Designing a minibinder against ribosome-binding factor A

Ribosome-binding factor A is a bacterial protein that helps the small ribosomal subunit mature. The site in question spans a helix carrying Gln18, Thr21, Asp22 and Arg25, strands carrying Phe31, Thr33, Thr35 and Phe53, and another helix carrying Leu97, Ile100, Asp101 and Lys104.

Target sequence: MSIRAEKVASTVKRLLAQHITDISREIKAGFATLTSVKMTSDLHLVKCYVSLFGKDTQPGLLLEELERRKHLFKHLIAKEMRLRTIPDFKFYYDDTLDQIDHIKDLINSSKTGNADLFNESSDK

Starting binder sequence: PSPYELAARAIASALENEEFELAIRLYLAATRVMDSRRLLRSFREIAERSDNPYLKWFLEIMEGRVASQ

Predicted structure:
Amino acid sequence: MSIRAEKVASTVKRLLAQHITDISREIKAGFATLTSVKMTSDLHLVKCYVSLFGKDTQPGLLLEELERRKHLFKHLIAKEMRLRTIPDFKFYYDDTLDQIDHIKDLINSSKTGNADLFNESSDK
Amino acid sequence: PSPYELAARAIASALENEEFELAIRLYLAATRVMDSRRLLRSFREIAERSDNPYLKWFLEIMEGRVASQ
Repeated sequence: MSIRAEKVASTVKRLLAQHITDISREIKAGFATLTSVKMTSDLHLVKCYVSLFGKDTQPGLLLEELERRKHLFKHLIAKEMRLRTIPDFKFYYDDTLDQIDHIKDLINSSKTGNADLFNESSDK
Repeated sequence: PSPYELAARAIASALENEEFELAIRLYLAATRVMDSRRLLRSFREIAERSDNPYLKWFLEIMEGRVASQ
């Protein structure tokens, strides 16, 4: 990722972090955090990775709502930055916090057994 | 200050600075090395004296997790 793309990604992460957490609270999807933002070198796409923390979290609900609010995020970025072209946004769920929390239910719902999960998850 | 108070203050500070991922990671790390009920008690004292909505929300999450132990 270029230095320019890194600066855009960092700015997006700062600007969107609180909004994403607040939106997730509003729809009761859980305590959301924006864990990573990656910007393409051509500055046309921003990939946003989000995690959820709390009881009975709803990742699908959050991702759907973030997609519905895409224009809000584009507006926020346009107001803060002087970009030639406002990038498109894609949202992804990041299960890293779930794995750190060692949630057995999430592991058991995957295709792999506990031993296989240890072997496969070490590279993710 | 106790290790519990120090950990609770670190989590609260992260939340106050809107470093939400850091706050969660600090909490998860702390609960692996210290008693979660005592950590909850220390954090509750901070959150109850604050008007910060993220501290109050995080307190609710911590209470739910401790209650399910």

The 69-residue binder meets this site mainly through its second and fourth helices. Each trial makes substitutions in the best binder so far, called the parent, and is compared with it. All structures and outcomes here come from computer predictions, and none has been measured.

The first trial is p.Trp57Phe, in the fourth helix, and in its presence predicted binding appears enhanced. The tryptophan lies against the target's Thr21, Arg25, Gly30 and Phe31, and phenylalanine keeps all but Gly30. Nearby, the binder's Glu60 gains a salt bridge to the target's Arg25, and its Ser68 reaches the target's Lys55. The smaller ring may let this helix settle more comfortably. This variant becomes the parent.

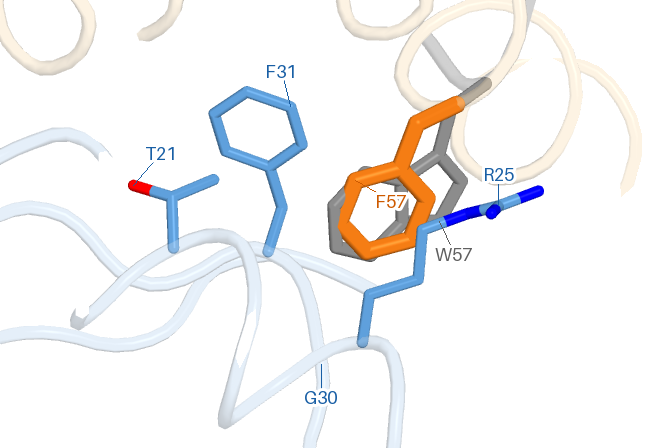
The p.Trp57Phe substitution beside target Thr21, Arg25, Gly30 and Phe31, with the old side chain gray, the new one orange and target residues blue. Here and below, any dashes link polar atoms that lie close in one sampled model; some don't hold up in repeat predictions, and the text doesn't count them.

Next is p.Arg32Lys, in the second helix, which leaves predicted affinity about as it is. Arginine only grazes the target's Lys104, and lysine grazes Ile100 and Lys104. Exchanging one long, positive side chain for another at the rim seems to matter little, even though the binder's Glu60 loses its salt bridge. The parent stays.

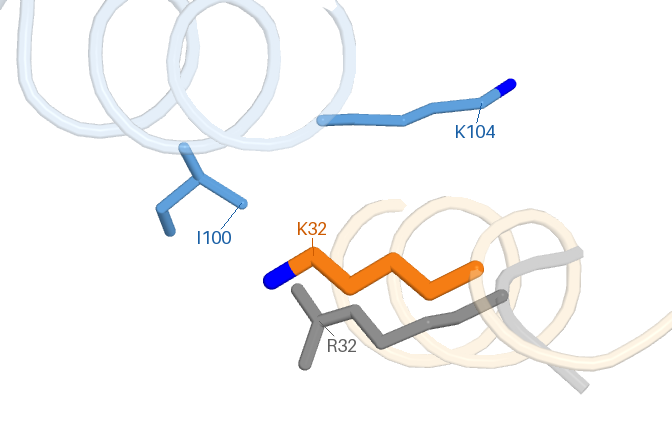
The p.Arg32Lys substitution with target Ile100 and Lys104.

With p.Glu18Lys and p.Pro53Tyr together, predicted affinity goes up sharply. In a binder loop, Glu18 rests against the target's Gln18, and lysine adds a hydrogen bond to that contact. In the fourth helix, Pro53 has no lasting contact, whereas tyrosine lies against the target's Arg25, a residue well suited to aromatic partners. Either substitution could be responsible, and both pass into the new parent.

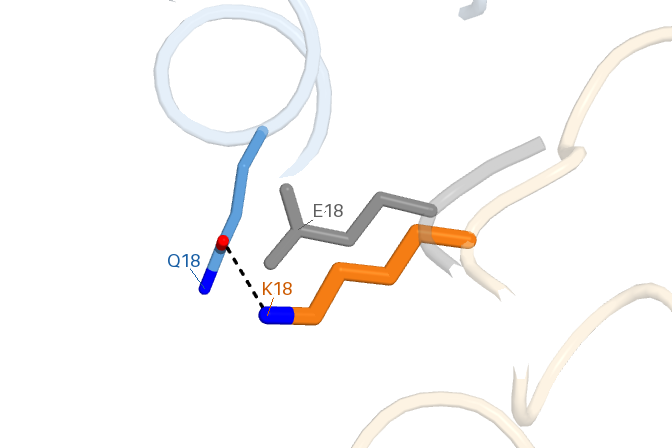
The p.Glu18Lys substitution with target Gln18.

In the presence of p.Arg25Tyr and p.Tyr53Asn, modelled binding appears greatly diminished. At binder position 25, in the second helix, tyrosine keeps arginine's contact with the target's Leu97 and adds Ile100. The short Asn53, however, hardly reaches the target's Arg25, and the binder's Glu21 loses its backbone hydrogen bond with target Thr33. The missing ring at 53 and the added ring at 25 are both plausible causes. Neither substitution is kept.

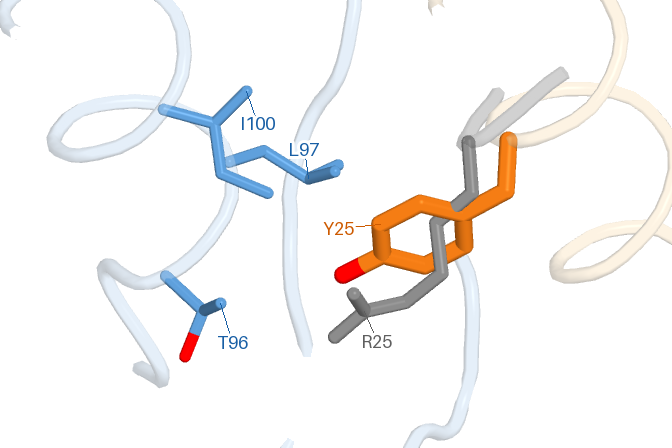
The p.Arg25Tyr substitution with target Thr96, Leu97 and Ile100.

Pairing p.Arg32Gln with p.Phe57Glu weakens predicted affinity severely. Glutamine touches the target's Lys104, as arginine does in this parent. Glu57 forms a salt bridge with the target's Arg25 but gives up Thr21, while the binder's Glu60 and Ser68 lose their contacts. A charge beside the target's Phe31 is probably a poor substitute for a ring, though the two edits are not separated. The parent is unchanged.

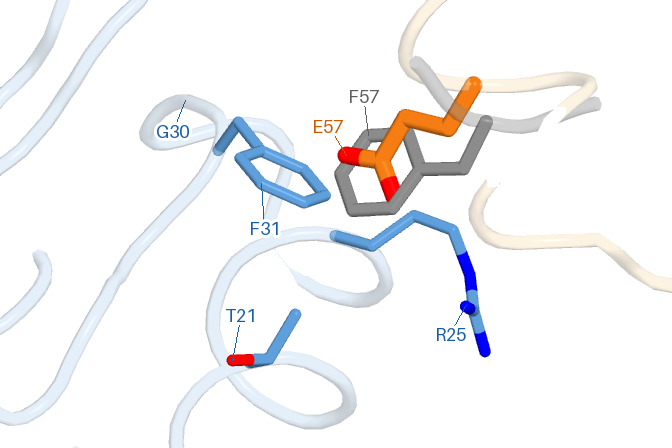
The p.Phe57Glu substitution with target Thr21, Arg25, Gly30 and Phe31.

Predicted affinity for the variant with p.Lys18Glu and p.Phe57Trp goes down steeply. Both restore starting residues. Glu18 loses the hydrogen bond to the target's Gln18 and scarcely meets it. Trp57 regains target Gly30, but the binder's Glu60 and Ser68 let go, mirroring the first trial. Since the binder still has Tyr53, that residue alone evidently cannot sustain the parent's advantage. Lys18 and Phe57 stay.

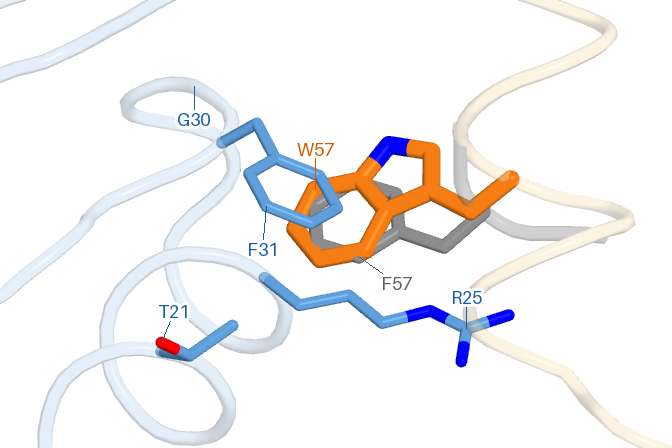
The p.Phe57Trp substitution with target Thr21, Arg25, Gly30 and Phe31.

With p.Tyr54Leu and p.Ile61Thr, both in the fourth helix, predicted binding appears far weaker. In the parent, Tyr54 hydrogen bonds to the target's Gln18 and Asp22 and leans on Thr21, while Ile61 covers target Phe31, Phe53 and Gly54. Leucine cannot make those hydrogen bonds, and threonine is smaller and more polar than isoleucine. The variant has no reliable placement on the target, so these explanations are only inferences. It is set aside.

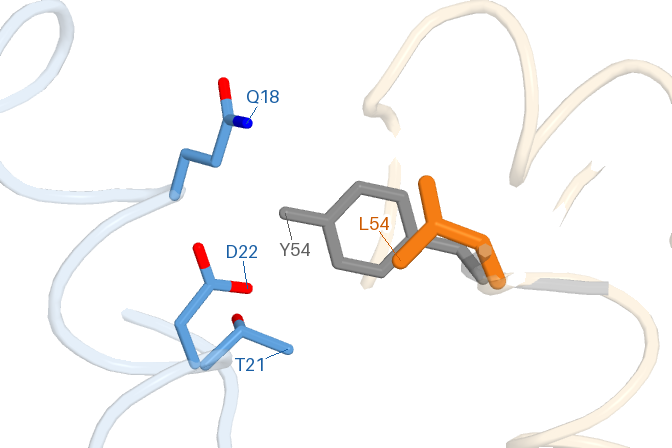
The p.Tyr54Leu substitution, laid onto the parent's pose, with target Gln18, Thr21 and Asp22.

The combination of p.Glu21Ala and p.Arg32Tyr lowers predicted affinity substantially. The binder's Glu21, in the second helix, sits against target Thr33 and Thr35 and makes a backbone hydrogen bond with Thr33, which alanine merely brushes. Tyr32 trades the target's Lys104 for Phe118. The binder's Arg25 and Leu28 also lose contact with target Leu97, Ile100 and Asp101, suggesting a loosened second helix. The parent stands.

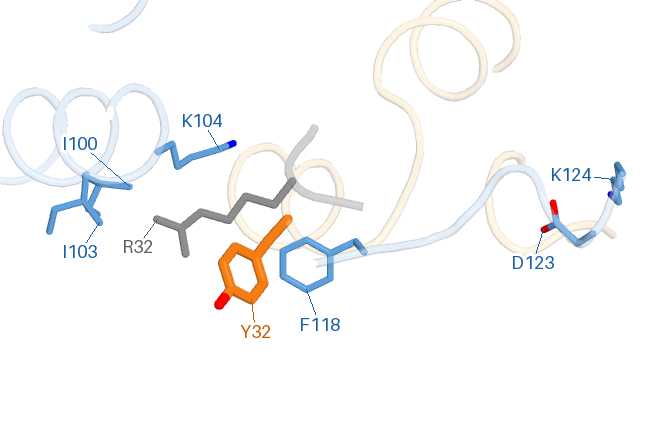
The p.Arg32Tyr substitution with target Ile100, Ile103, Lys104 and Phe118.

Predicted affinity for p.Tyr54Leu on its own goes down. Tyrosine's two hydrogen bonds disappear, and leucine only skims the target's Gln18, Thr21, Asp22 and Phe31. The binder's Tyr53 takes over the bonds to Gln18 and Asp22 but leaves the target's Arg25, so the repair appears incomplete. The drop is smaller than with p.Ile61Thr alongside, which suggests that Ile61 contributes too. Tyr54 is retained.

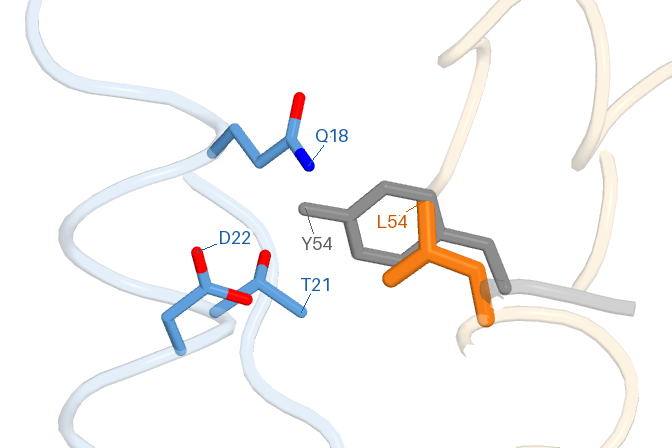
The p.Tyr54Leu substitution with target Gln18, Thr21 and Asp22.

In the presence of p.Glu21Met, computed binding appears much diminished. Methionine touches the target's Thr35 and Leu97, but glutamate's contact and hydrogen bond with Thr33 are gone. The binder's Arg25 and Leu28 lose the same contacts as in the Ala21 variant. Glutamate's polar link to the strand thus seems to hold the second helix in position, and it stays.

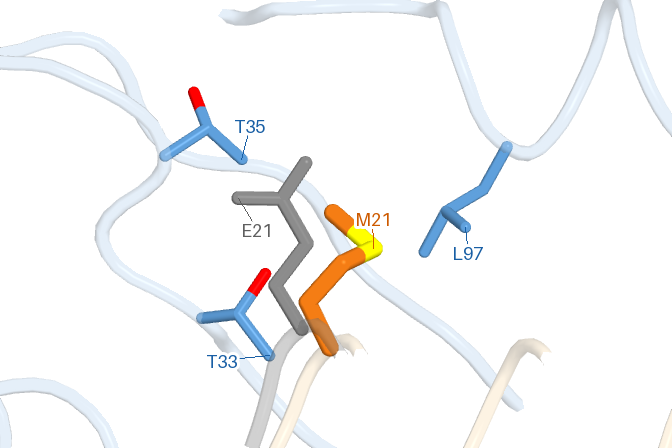
The p.Glu21Met substitution with target Thr33, Thr35 and Leu97.

Making p.Val33Asp and p.Glu60Asn together cuts predicted affinity heavily. Val33, in the second helix, is only just in reach of the target's Asn119, and Glu60 pairs with the target's Arg25. Neutral asparagine cannot form that salt bridge, and aspartate could unsettle the binder's helix. With no dependable model of the complex, the cause remains open. Neither edit carries forward.

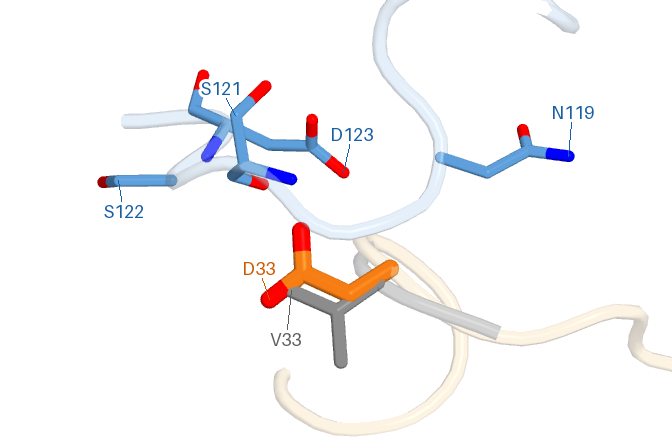
The p.Val33Asp substitution, laid onto the parent's pose, with target Asn119, Ser121, Ser122 and Asp123.

Predicted affinity for the variant with p.Phe57Leu and p.Phe58Asn falls a long way. Both parent rings touch the target's Phe31, with Phe57 also meeting Thr21 and Arg25, and Phe58 meeting target Phe53. The variant finds no convincing binding position. Removing both rings, one for a polar amide, probably leaves this hydrophobic patch poorly covered. The parent keeps them.

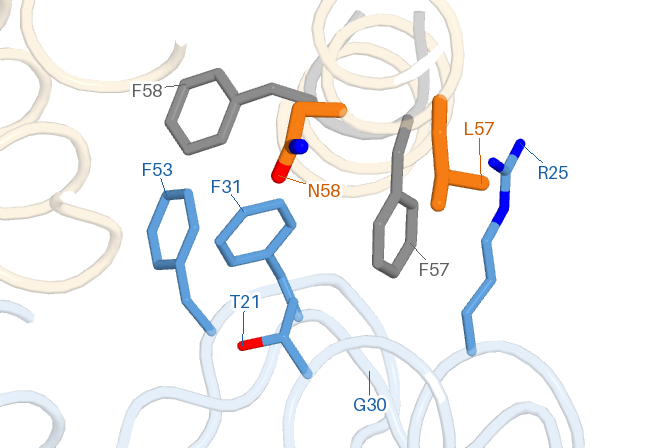
The p.Phe57Leu and p.Phe58Asn substitutions, laid onto the parent's pose, with target Thr21, Arg25, Gly30, Phe31 and Phe53.

With p.Phe58Leu alone, modelled binding appears diminished. Leucine still touches the target's Phe31 and Phe53, but the binder's second helix suffers: Glu21 loses its hydrogen bond, Ile24 leaves target Thr33, and Arg25 leaves target Leu97. The ring may help position that neighbouring helix as well as cover the target. Phe58 remains.

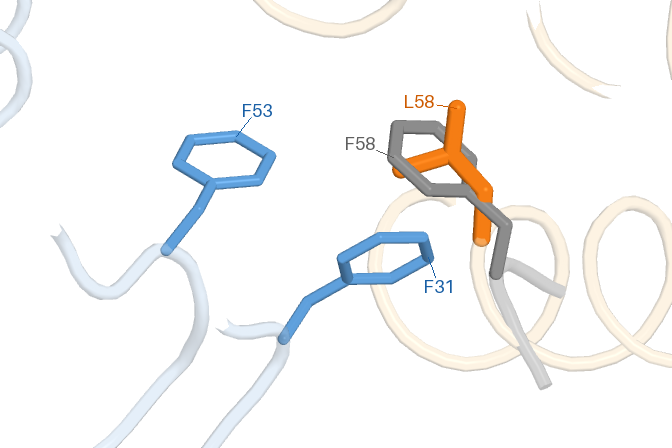
The p.Phe58Leu substitution with target Phe31 and Phe53.

Introducing p.Tyr54Arg with p.Glu60Asp greatly weakens predicted affinity. Arginine could in principle pair with the target's Asp22, but lacks the ring that tyrosine lays against Thr21. Aspartate keeps Glu60's charge with less reach toward the target's Arg25. No trustworthy complex emerges to test either idea, and the parent is kept.

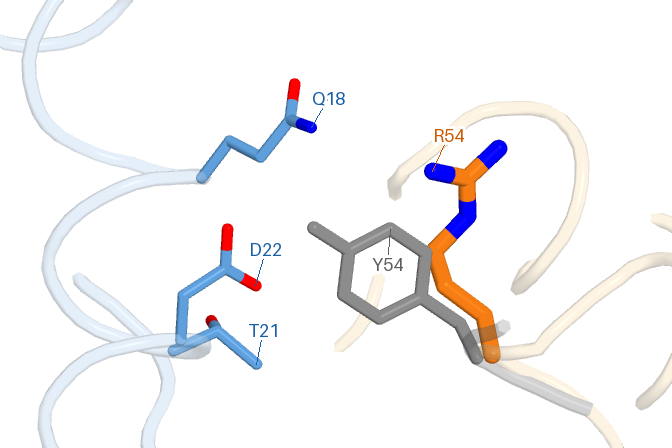
The p.Tyr54Arg substitution, laid onto the parent's pose, with target Gln18, Thr21 and Asp22.

Predicted affinity for the variant with p.Glu60Thr and p.Arg65Trp drops sharply. Arg65, in the fourth helix, lies along the target's Phe53 and Gly54 and forms a salt bridge with Asp101. The two uncharged replacements can make neither that bridge nor Glu60's, which may explain the result, although the variant's placement is too uncertain to tell. The parent continues.

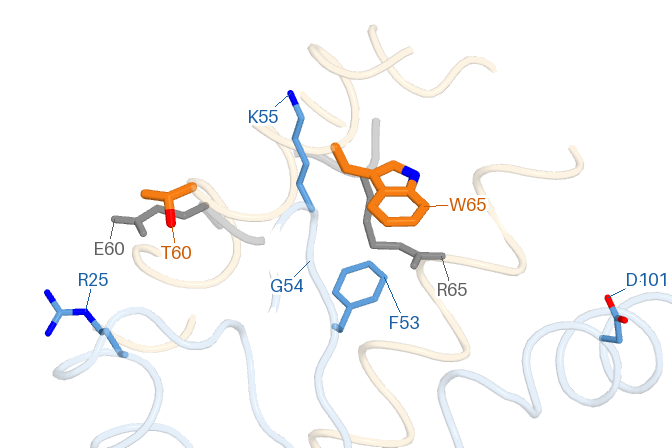
The p.Arg65Trp and p.Glu60Thr substitutions with target Arg25, Phe53, Gly54, Lys55 and Asp101.

In the presence of p.Phe58Ala, predicted binding appears reduced. Alanine loses the target's Phe53 and only grazes Phe31. As with leucine here, the binder's Glu21 loses its hydrogen bond with target Thr33, again pointing to a structural role for the ring. Phe58 is kept.

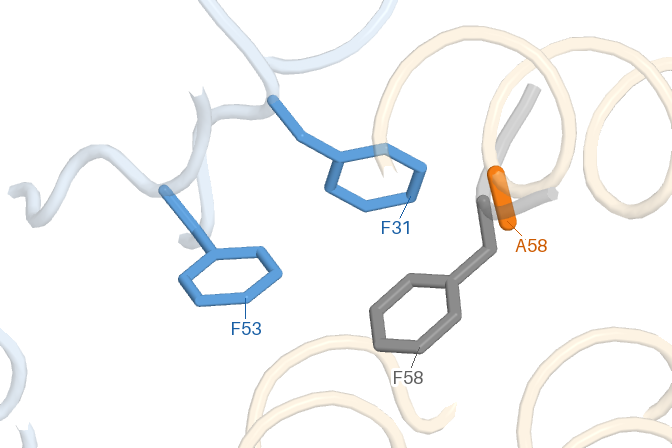
The p.Phe58Ala substitution with target Phe31 and Phe53.

Combining p.Tyr27Leu with p.Arg65Leu weakens predicted affinity. Leu27, in the second helix, keeps tyrosine's contact with the target's Phe53. Leu65 touches target Phe53, Gly54 and Lys55 but cannot bridge to Asp101. The binder shifts, and its Arg25 and Leu28 come away from the target's Leu97, Ile100 and Asp101. The lost bridge may have tethered this side, though the smaller residue at 27 could also matter. The parent stays.

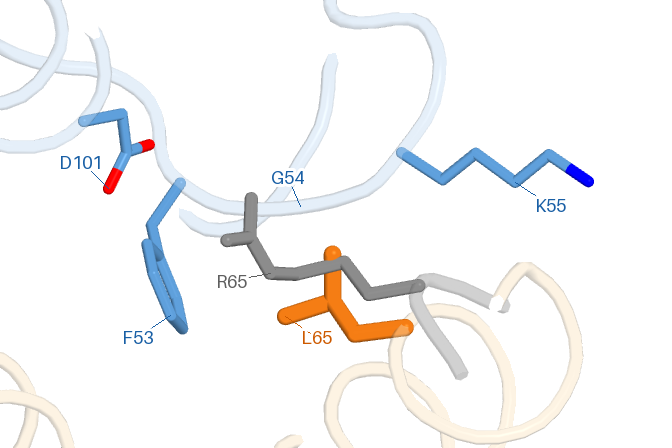
The p.Arg65Leu substitution with target Phe53, Gly54, Lys55 and Asp101.

The best design overall carries p.Glu18Lys, p.Pro53Tyr and p.Trp57Phe. It is predicted to bind far better than the start, with a confidently modelled interface.

Final binder sequence: PSPYELAARAIASALENKEFELAIRLYLAATRVMDSRRLLRSFREIAERSDNYYLKFFLEIMEGRVASQ

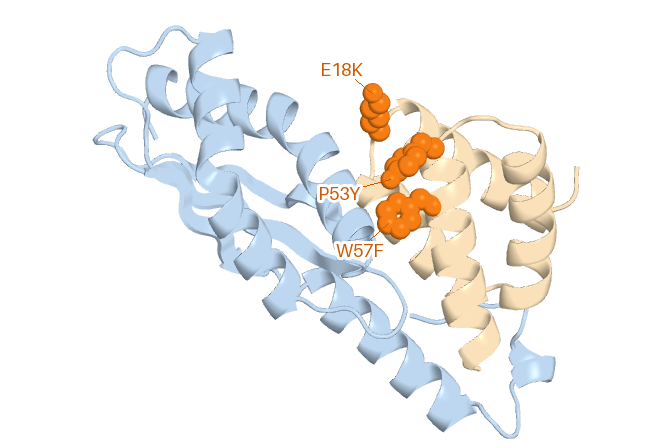
The final complex, with the target pale blue, the binder pale orange and side chains that differ from the start as orange spheres.

The predictions favor a hydrophobic centre over the target's Phe31 and Phe53, supplied by the binder's Phe20, Ile24, Tyr27, Phe57, Phe58 and Ile61, with Leu28 extending it toward target Ile100. Phenylalanine is preferred to tryptophan at binder position 57, and to leucine or alanine at 58. Around that centre, they favor specific polar partners: Glu21 for the target's Thr33, and Tyr54 for its Gln18 and Asp22.

The binder's Lys18 at target Gln18, Tyr53 and Glu60 at target Arg25, and Arg65 at target Asp101 also look worth keeping, though each was changed only alongside another residue. Binder position 32 accepts arginine or lysine. The predictions argue against shrinking Phe58, putting polar side chains in the centre, or trading the hydrogen bonds of Glu21 and Tyr54 for purely hydrophobic contact.